# Shaping a minibinder against phage repressor protein C

The target is phage repressor protein C, which has a helix-turn-helix domain and a peptidase S24 domain. Its binding site lies in the N-terminal region, where helices and loops present hydrophobic side chains bordered by polar and charged ones.

Target sequence: MLSHHQLWAAIDALAEMHSLTPSGLARRAGLDATSFNKSKRTSPDGRPRWPSTESLAKILSATGVTLDEMVSLISGSASKGQTVPLIGFAKAGAGGYFDDAGFPQGEGWEEIAVPPGTPEGSYALQVQGDSMLPLYRDGDILIVDPSASVRKGDRVVVRTRGGEVTAKLLAARTSEAVELVSLNPEHPNRTIPMREVEWIARIIWASQ

The binder is a helical miniprotein of 66 residues that faces the site with helices 1 and 3.

Starting binder sequence: RREYTEDQREFLRQVRVYLKKKYGRFKSLKDFDDYLERIDEEAEKNGESFDEYLFKEFLEYVLKNR

Predicted complex (target, then binder):
């Protein structure tokens, strides 16, 4: 949905104009610091979530930005087409690049164009190495949607608290563990205790 | 009838002023109040929050007429 994307992109641009992160903007406006996290921009079932009119009023007041200026930011975002951050496996394994819900955070990301209608909060993950052969080759781009429900049989990306990032088939998920089937038959299947899972996110499509 | 916080009332006032100034809409406060009531009714009918429906309507109008 383009208007949903445009609004949230404008909020991100407003934060950037004031040298703030989204959480910094939220705090400045007197809102909960997580109010503008990417994980809050869609509901658990993948439906778009919109900021409240109260939240918008507070950020305009805190920044001194008029509604007219905000509309200009929204319109400027609409002329660019949709992009997502591109993240390599090495950075995906490093700490600090994702929030608690598995959404990317930070700045300086290379961005790539994606089809219109790509879920908000999606990111591109570039495959490095051969651990995902034959399905995904070194350099392939995976589009990952952290907000999507994960179900048995889905292709997922899992990050452990130790910093390992891997793509697997989800065979089972319980309160105590996730069971993962390797995409590469030369790699063992794994069971990872839930306490060791930092986040799990669904792969929604891939490019070659 | 919907109750608004002070911050919401200020934001909605700015929305009316913007639409009046740019597009000549809602010259009377009554017309704007009637519009907000319709938004509330349509949002409930569609199972959406007032904020969701208002923002979609406002943004779609502005982007269509820019």
């Amino acid at each position: 949905m383009l208007s949903h994307h445009q609004l949230w992109a404008a909020i991100d641009a407003l934060a950037e104009m004031h040298s703030l992160t989204p959480s910094g903007l939220a705090r400045r406006a007197g809102l909960d610091a997580t109010s503008f996290n990417k994980s809050k921009r869609t509901s658990p079932d993948g439906r778009p979530r919109w900021p409240s009119t109260e939240s918008l009023a507070k950020i305009l007041s805190a920044t001194g930005v008029t509604l007219d200026e905000m509309v200009s930011l929204i319109s400027g975002s609409a002329s660019k087409g949709q992009t997502v951050p591109l993240i390599g496996f090495a950075k995906a394994g490093a700490g600090g690049y994702f929030d608690d819900a598995g959404f990317p955070q930070g700045e300086g990301w290379e961005e790539i164009a994606v089809p219109p209608g790509t879920p908000e909060g999606s990111y591109a993950l570039q495959v490095q190495g051969d651990s995902m052969l034959p399905l995904y080759r070194d350099g392939d781009i995976l589009i990952v949607d952290p907000s999507a429900s994960v179900r048995k049989g889905d292709r997922v990306v899992v990050r452990t608290r130790g910093g390992e990032v891997t793509a697997k088939l989800l065979a089972a998920r319980t309160s105590e563990a996730v069971e993962l089937v390797s995409l590469n038959p030369e790699h063992p299947n794994r069971t990872i205790p839930m306490r060791e899972v930092e986040w799990i996110a669904r792969i929604i499509w891939a490019s070659q | 009838r919907r109750e608004y916080t002070e911050d919401q009332r200020e934001f909605l006032r700015q929305v009316r002023v913007y639409l009046k100034k740019k597009y000549g809409r809602f010259k009377s406060l009554k017309d704007f109040d009637d519009y907000l009531e319709r938004i509330d009714e349509e949002a409930e009918k569609n199972g959406e929050s007032f904020d969701e429906y208002l923002f979609k309507e406002f943004l779609e109008y502005v982007l269509k007429n820019r």

All structures and binding changes here come from computational prediction, and none is measured. Each design is compared with the parent sequence, meaning the best one so far.

## The binder's tail and the central hydrophobic patch

Problem: Does R66Q make this a better or a worse binder?

Solution: A better binder, by prediction. In the binder's terminal loop, R66 rests against target S75 and hydrogen bonds to its backbone, whereas Q66 only grazes it. The reduced contact does not explain the gain. R66Q is carried into the parent sequence.

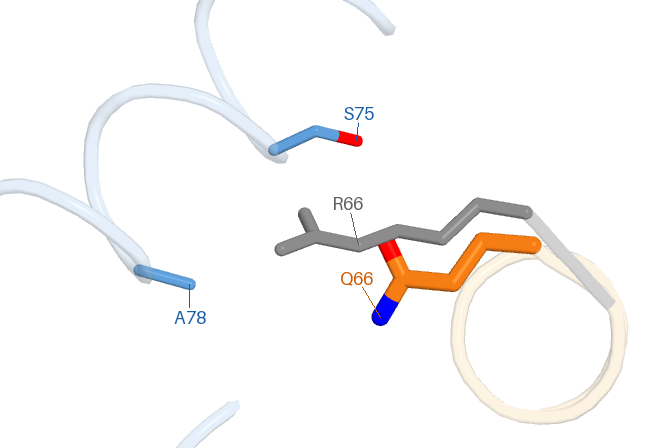
R66Q beside target S75 and A78, with the old side chain gray, the new one orange and target residues blue. In every panel, a dashed line is a polar contact in that particular model; the text goes by what most predictions agree on, which may be fewer bonds.

Problem: Gain, loss or no change from F11D+F55D+L63F?

Solution: A large predicted loss. In the parent sequence, binder F11 on helix 1 meets target T53, L56, A57 and L67. On helix 3, binder F55 meets target L7, W50 and L56, and binder L63 meets target S3 and Q6. The variant cannot be placed reliably on the target. Burying charged aspartates in a hydrophobic patch is a likely cause, although the replacements are not separated here. The parent sequence stays.

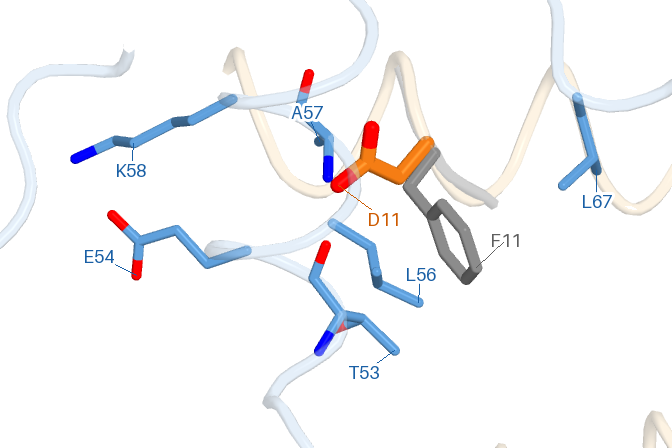
F11D, laid onto the parent's pose, with target T53, E54, L56, A57, K58 and L67.

Problem: If F11I+Q14K+F58I were made, would binding to the target suffer?

Solution: Yes, predicted binding would suffer greatly. Binder F11 loses its ring, as does binder F58, which lies against target L67 and V71. Binder Q14, which hydrogen bonds to the backbone of target L67, becomes charged. No dependable complex emerges, perhaps because the isoleucines leave gaps, but no single replacement can be blamed. None is kept.

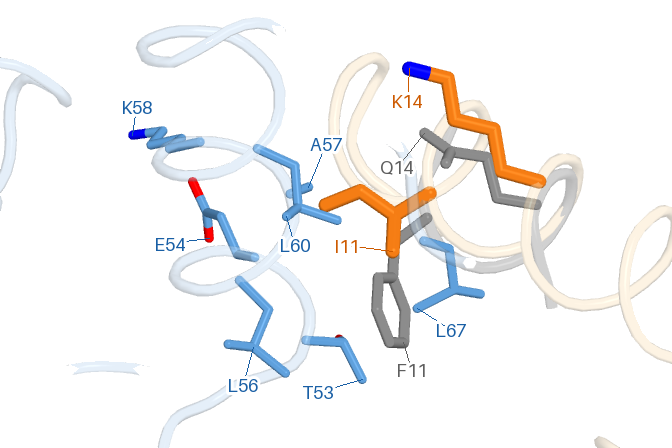
F11I+Q14K, laid onto the parent's pose, with target T53, E54, L56, A57, K58, L60 and L67.

Problem: Should L54R be considered a gain-of-binding variant?

Solution: No, it is predicted to lose binding. Binder L54 on helix 3 just brushes target T53, and arginine finds no lasting partner. Elsewhere, binder E52 gains a salt bridge to target R49 and a hydrogen bond to the backbone of target W50, while binder Q14 loses its bond to target L67. This suggests that the binder shifts unfavorably despite its new polar contacts. L54 stays.

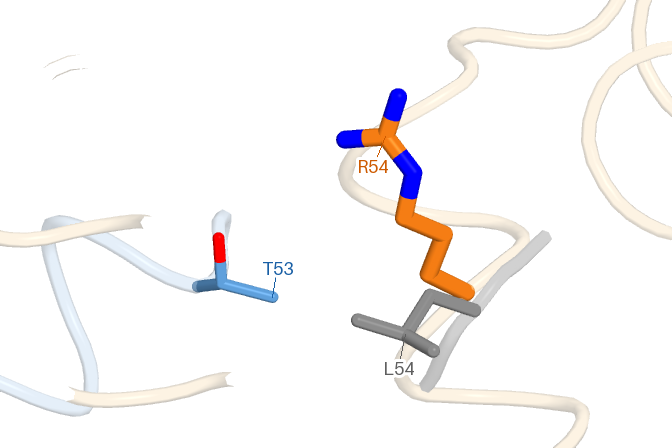
L54R beside target T53.

Problem: Judge the F11K variant: does binding to the target drop?

Solution: Yes, predicted binding drops steeply. The binder's aromatic ring against target T53, L56, A57 and L67 gives way to a flexible, charged chain, and the binder's placement becomes uncertain. This lone replacement isolates position 11, which probably needs a broad nonpolar side chain. F11 stays.

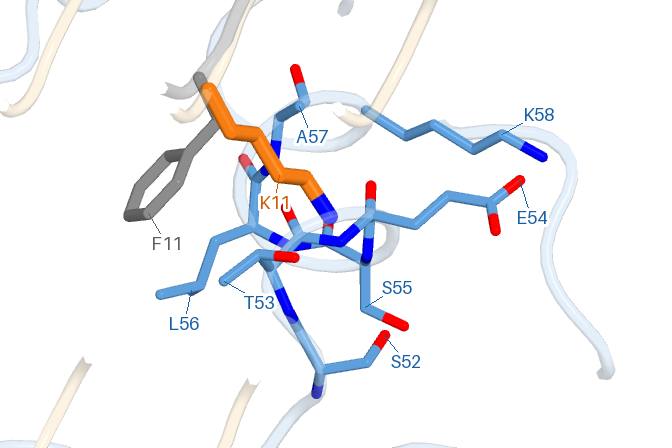
F11K, laid onto the parent's pose, with target S52, T53, E54, S55, L56, A57 and K58.

## The rim of the interface

Problem: Would you expect L63H to give a better or a worse binder?

Solution: Neither; predicted binding stays comparable. Binder L63, near the end of helix 3, leans on target S3 and Q6, while histidine makes no consistent contact. Binder L59 also loses touch with target W50. These contacts seem to contribute little, and the parent sequence is unchanged.

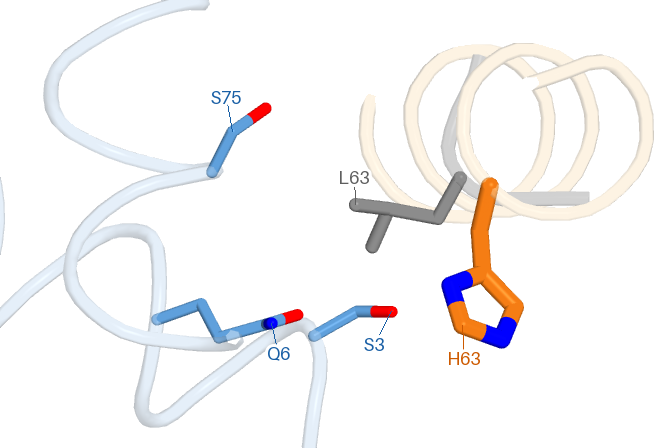
L63H with target S3, Q6 and S75.

Problem: Does Q8H+Y18I+L63N bring a gain, a loss or no change?

Solution: A large loss in modelled binding. On helix 1 of the parent, binder Q8 touches target E54, and binder Y18 covers target D68 and V71. The variant has no trustworthy bound arrangement. Since binder position 63 tolerates histidine, the helix 1 replacements are plausible causes, but asparagine at 63 is not tested alone. All are set aside.

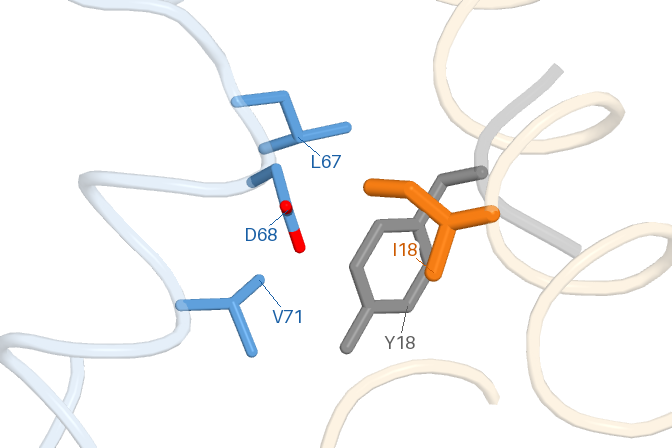
Y18I with target L67, D68 and V71.

## Around target W50, S52 and T53

Problem: If E52Q were made, would binding suffer?

Solution: Yes, binding is expected to suffer. Glutamate and glutamine at this helix 3 position both rest on target W50, although binder L63 loses contact with target S3. The replacement keeps the shape and removes the charge, so attraction to the target loop bearing R47 and R49 may matter. Binder E52 stays.

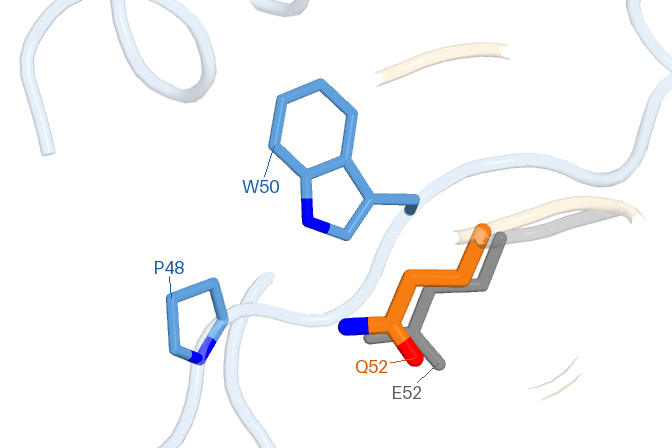
E52Q with target P48 and W50.

Problem: Does D51N count as a gain-of-binding variant?

Solution: No, it loses predicted binding. Binder D51, early in helix 3, sits against target S52 and T53 and hydrogen bonds to T53. Asparagine does the same, so the contacts leave the loss unexplained. A charged carboxylate may simply accept the stronger hydrogen bond. D51 stays.

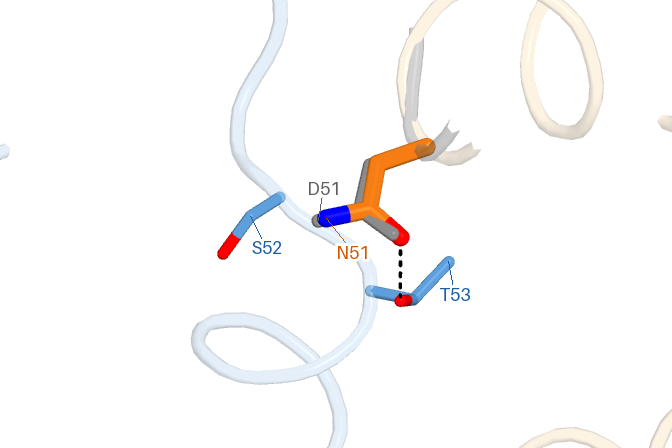
D51N with target S52 and T53.

Problem: Judge D51E: does binding drop?

Solution: Yes, computed binding drops. Glutamate keeps the charge but is one carbon longer, and it only skims target S52 and T53, without the hydrogen bond. Together with D51N, this suggests that the position needs both the charge and the short reach of aspartate. The replacement is dropped.

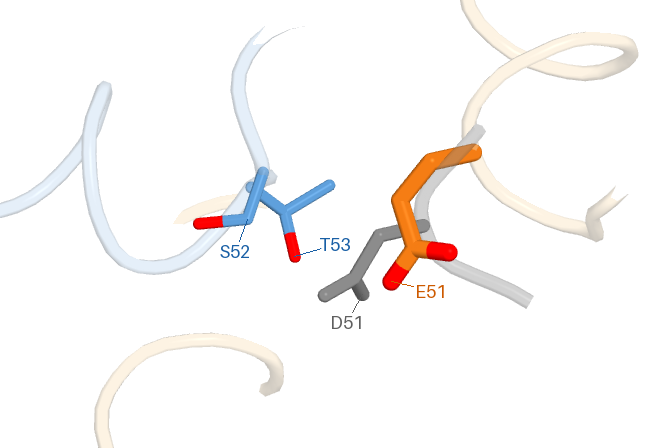
D51E with target S52 and T53.

Problem: Does Q14I+D51S+K56F yield a better or a worse binder?

Solution: A far worse binder, according to the prediction. The design replaces binder Q14 and D51, the hydrogen bond partners of target L67 and T53, along with binder K56, which lies on target W50. No convincing complex results. Losing D51 probably contributes, given the single replacements there, but each change's share is unknown. The parent sequence stands.

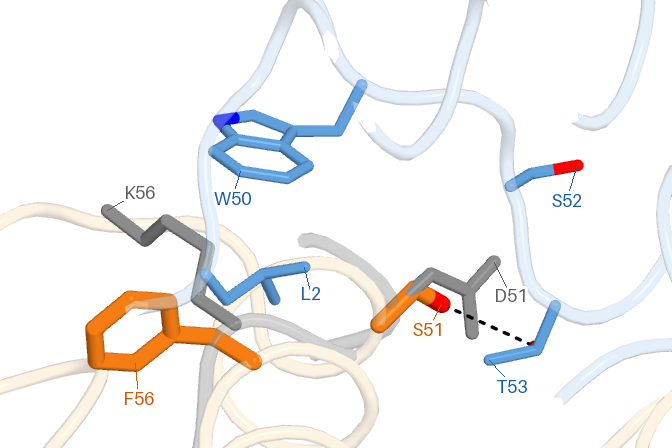
D51S+K56F with target L2, W50, S52 and T53.

## Around target L67 and the target's first helix

Problem: Gain, loss or no change from Q14M?

Solution: Essentially no change in predicted binding. Methionine gives up the hydrogen bond to the backbone of target L67 and lightly touches target L60 and L67. Binder Y18 gains contact with L67 as binder V15 loses it, and binder D7 meets target E54. The hydrogen bond appears dispensable, or is offset by these shifts. Q14M is not carried forward.

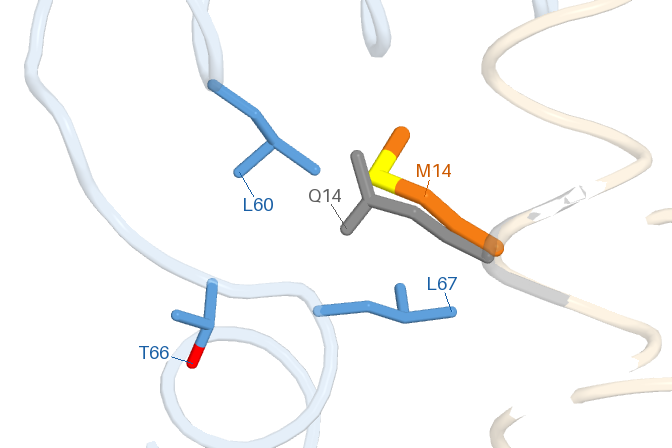
Q14M with target L60, T66 and L67.

Problem: Would binding suffer if L59I were made?

Solution: No, predicted binding would actually improve. On helix 3, binder L59 contacts target W50 and I74, whereas I59 contacts target S3, L7 and I74. Isoleucine has the same size but branches closer to the backbone, which seems to suit the space beside the target's first helix. L59I joins the parent sequence.

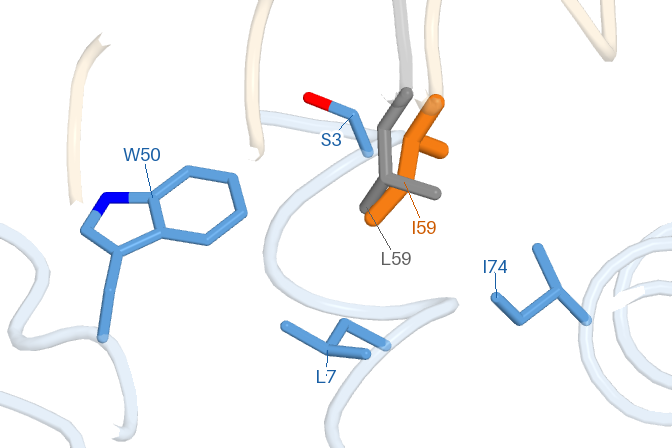
L59I with target S3, L7, W50 and I74.

Problem: Should Q14L+E60D+V62I be considered a gain-of-binding variant?

Solution: Yes, it gains modelled binding. Binder L14 keeps a nonpolar contact with target L67 while giving up the backbone hydrogen bond. On helix 3, binder E60 hardly reaches target S3, but D60 hydrogen bonds to it. Binder V62 only grazes target V71 and S75, whereas the larger I62 settles against V71. Any of these could help, and all three enter the parent sequence together.

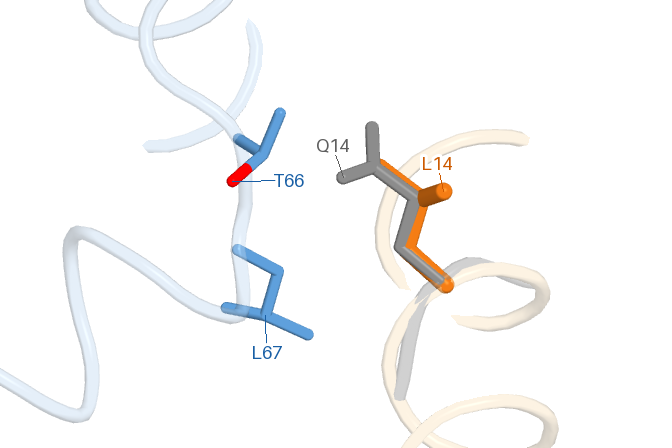
Q14L with target T66 and L67.

## Binder helix 2 and the middle of helix 3

Problem: Judge the E44K variant: does binding drop?

Solution: No, predicted binding holds steady. Binder position 44 lies on helix 2, where neither side chain keeps contact with the target, which probably explains why reversing the charge matters so little. E44 stays.

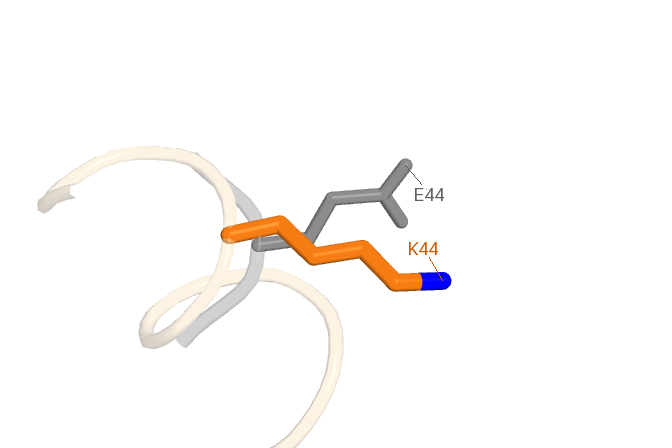
E44K, with no target residue close enough to be drawn.

Problem: Could you assess whether F55L makes a better or a worse binder?

Solution: A better binder, as modelled. Binder F55 touches target L7, W50, P51, S52, T53 and L56. The smaller leucine retains W50, T53 and L56, and binder F58 gains contact with target L67. Leucine may let helix 3 seat more comfortably while keeping the patch hydrophobic, as aspartate would not. F55L is kept.

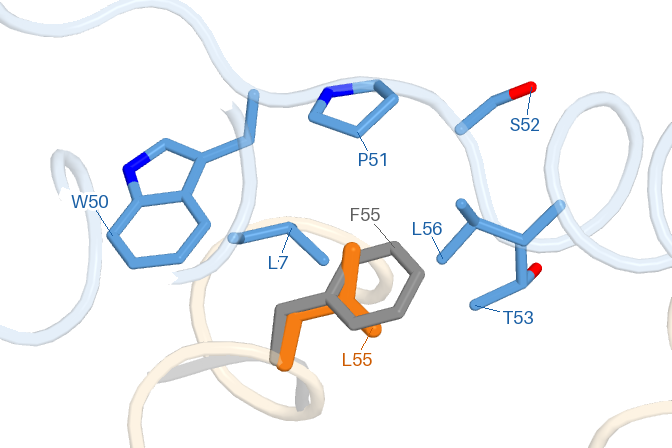
F55L with target L7, W50, P51, S52, T53 and L56.

## The whole interface

The best design overall is Q14L+F55L+L59I+E60D+V62I+R66Q. It is predicted to bind far better than the starting sequence, and its interface is modelled with confidence.

Final binder sequence: RREYTEDQREFLRLVRVYLKKKYGRFKSLKDFDDYLERIDEEAEKNGESFDEYLLKEFIDYILKNQ

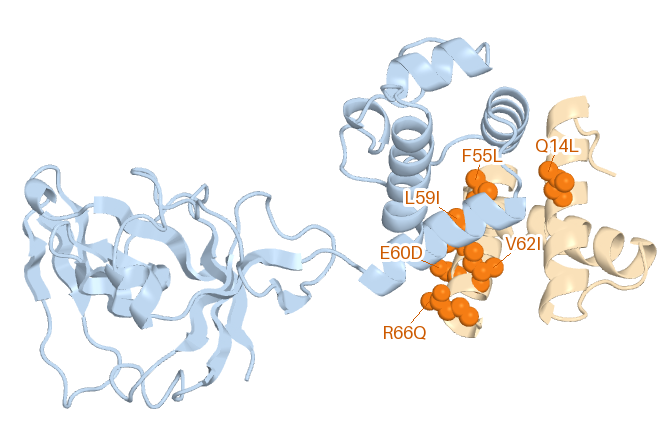
The whole final complex, with the target pale blue, the binder pale orange and side chains that differ from the start as orange spheres.

The predictions favor a hydrophobic center with well-fitted side chains. On binder helix 1, that means aromatic F11 against target T53, L56, A57 and L60. On helix 3, it means leucine at 55 against target W50, T53 and L56, and isoleucine at 59 against target L7 and I74. Binder Y18 and F58 keep their rings near target V71, though they are replaced only in combinations. Nonpolar L14 and I62, with D60 bonding to target S3, are favored as a group.

At the polar border, the predictions favor aspartate at binder position 51 to hydrogen bond with target T53, glutamate at 52 beside target W50, and glutamine over arginine at 66 near target S75. They tolerate histidine at binder position 63 and lysine at 44. They argue against putting charge into the hydrophobic center, placing arginine at binder position 54, neutralizing binder D51 or E52, and lengthening the side chain at 51.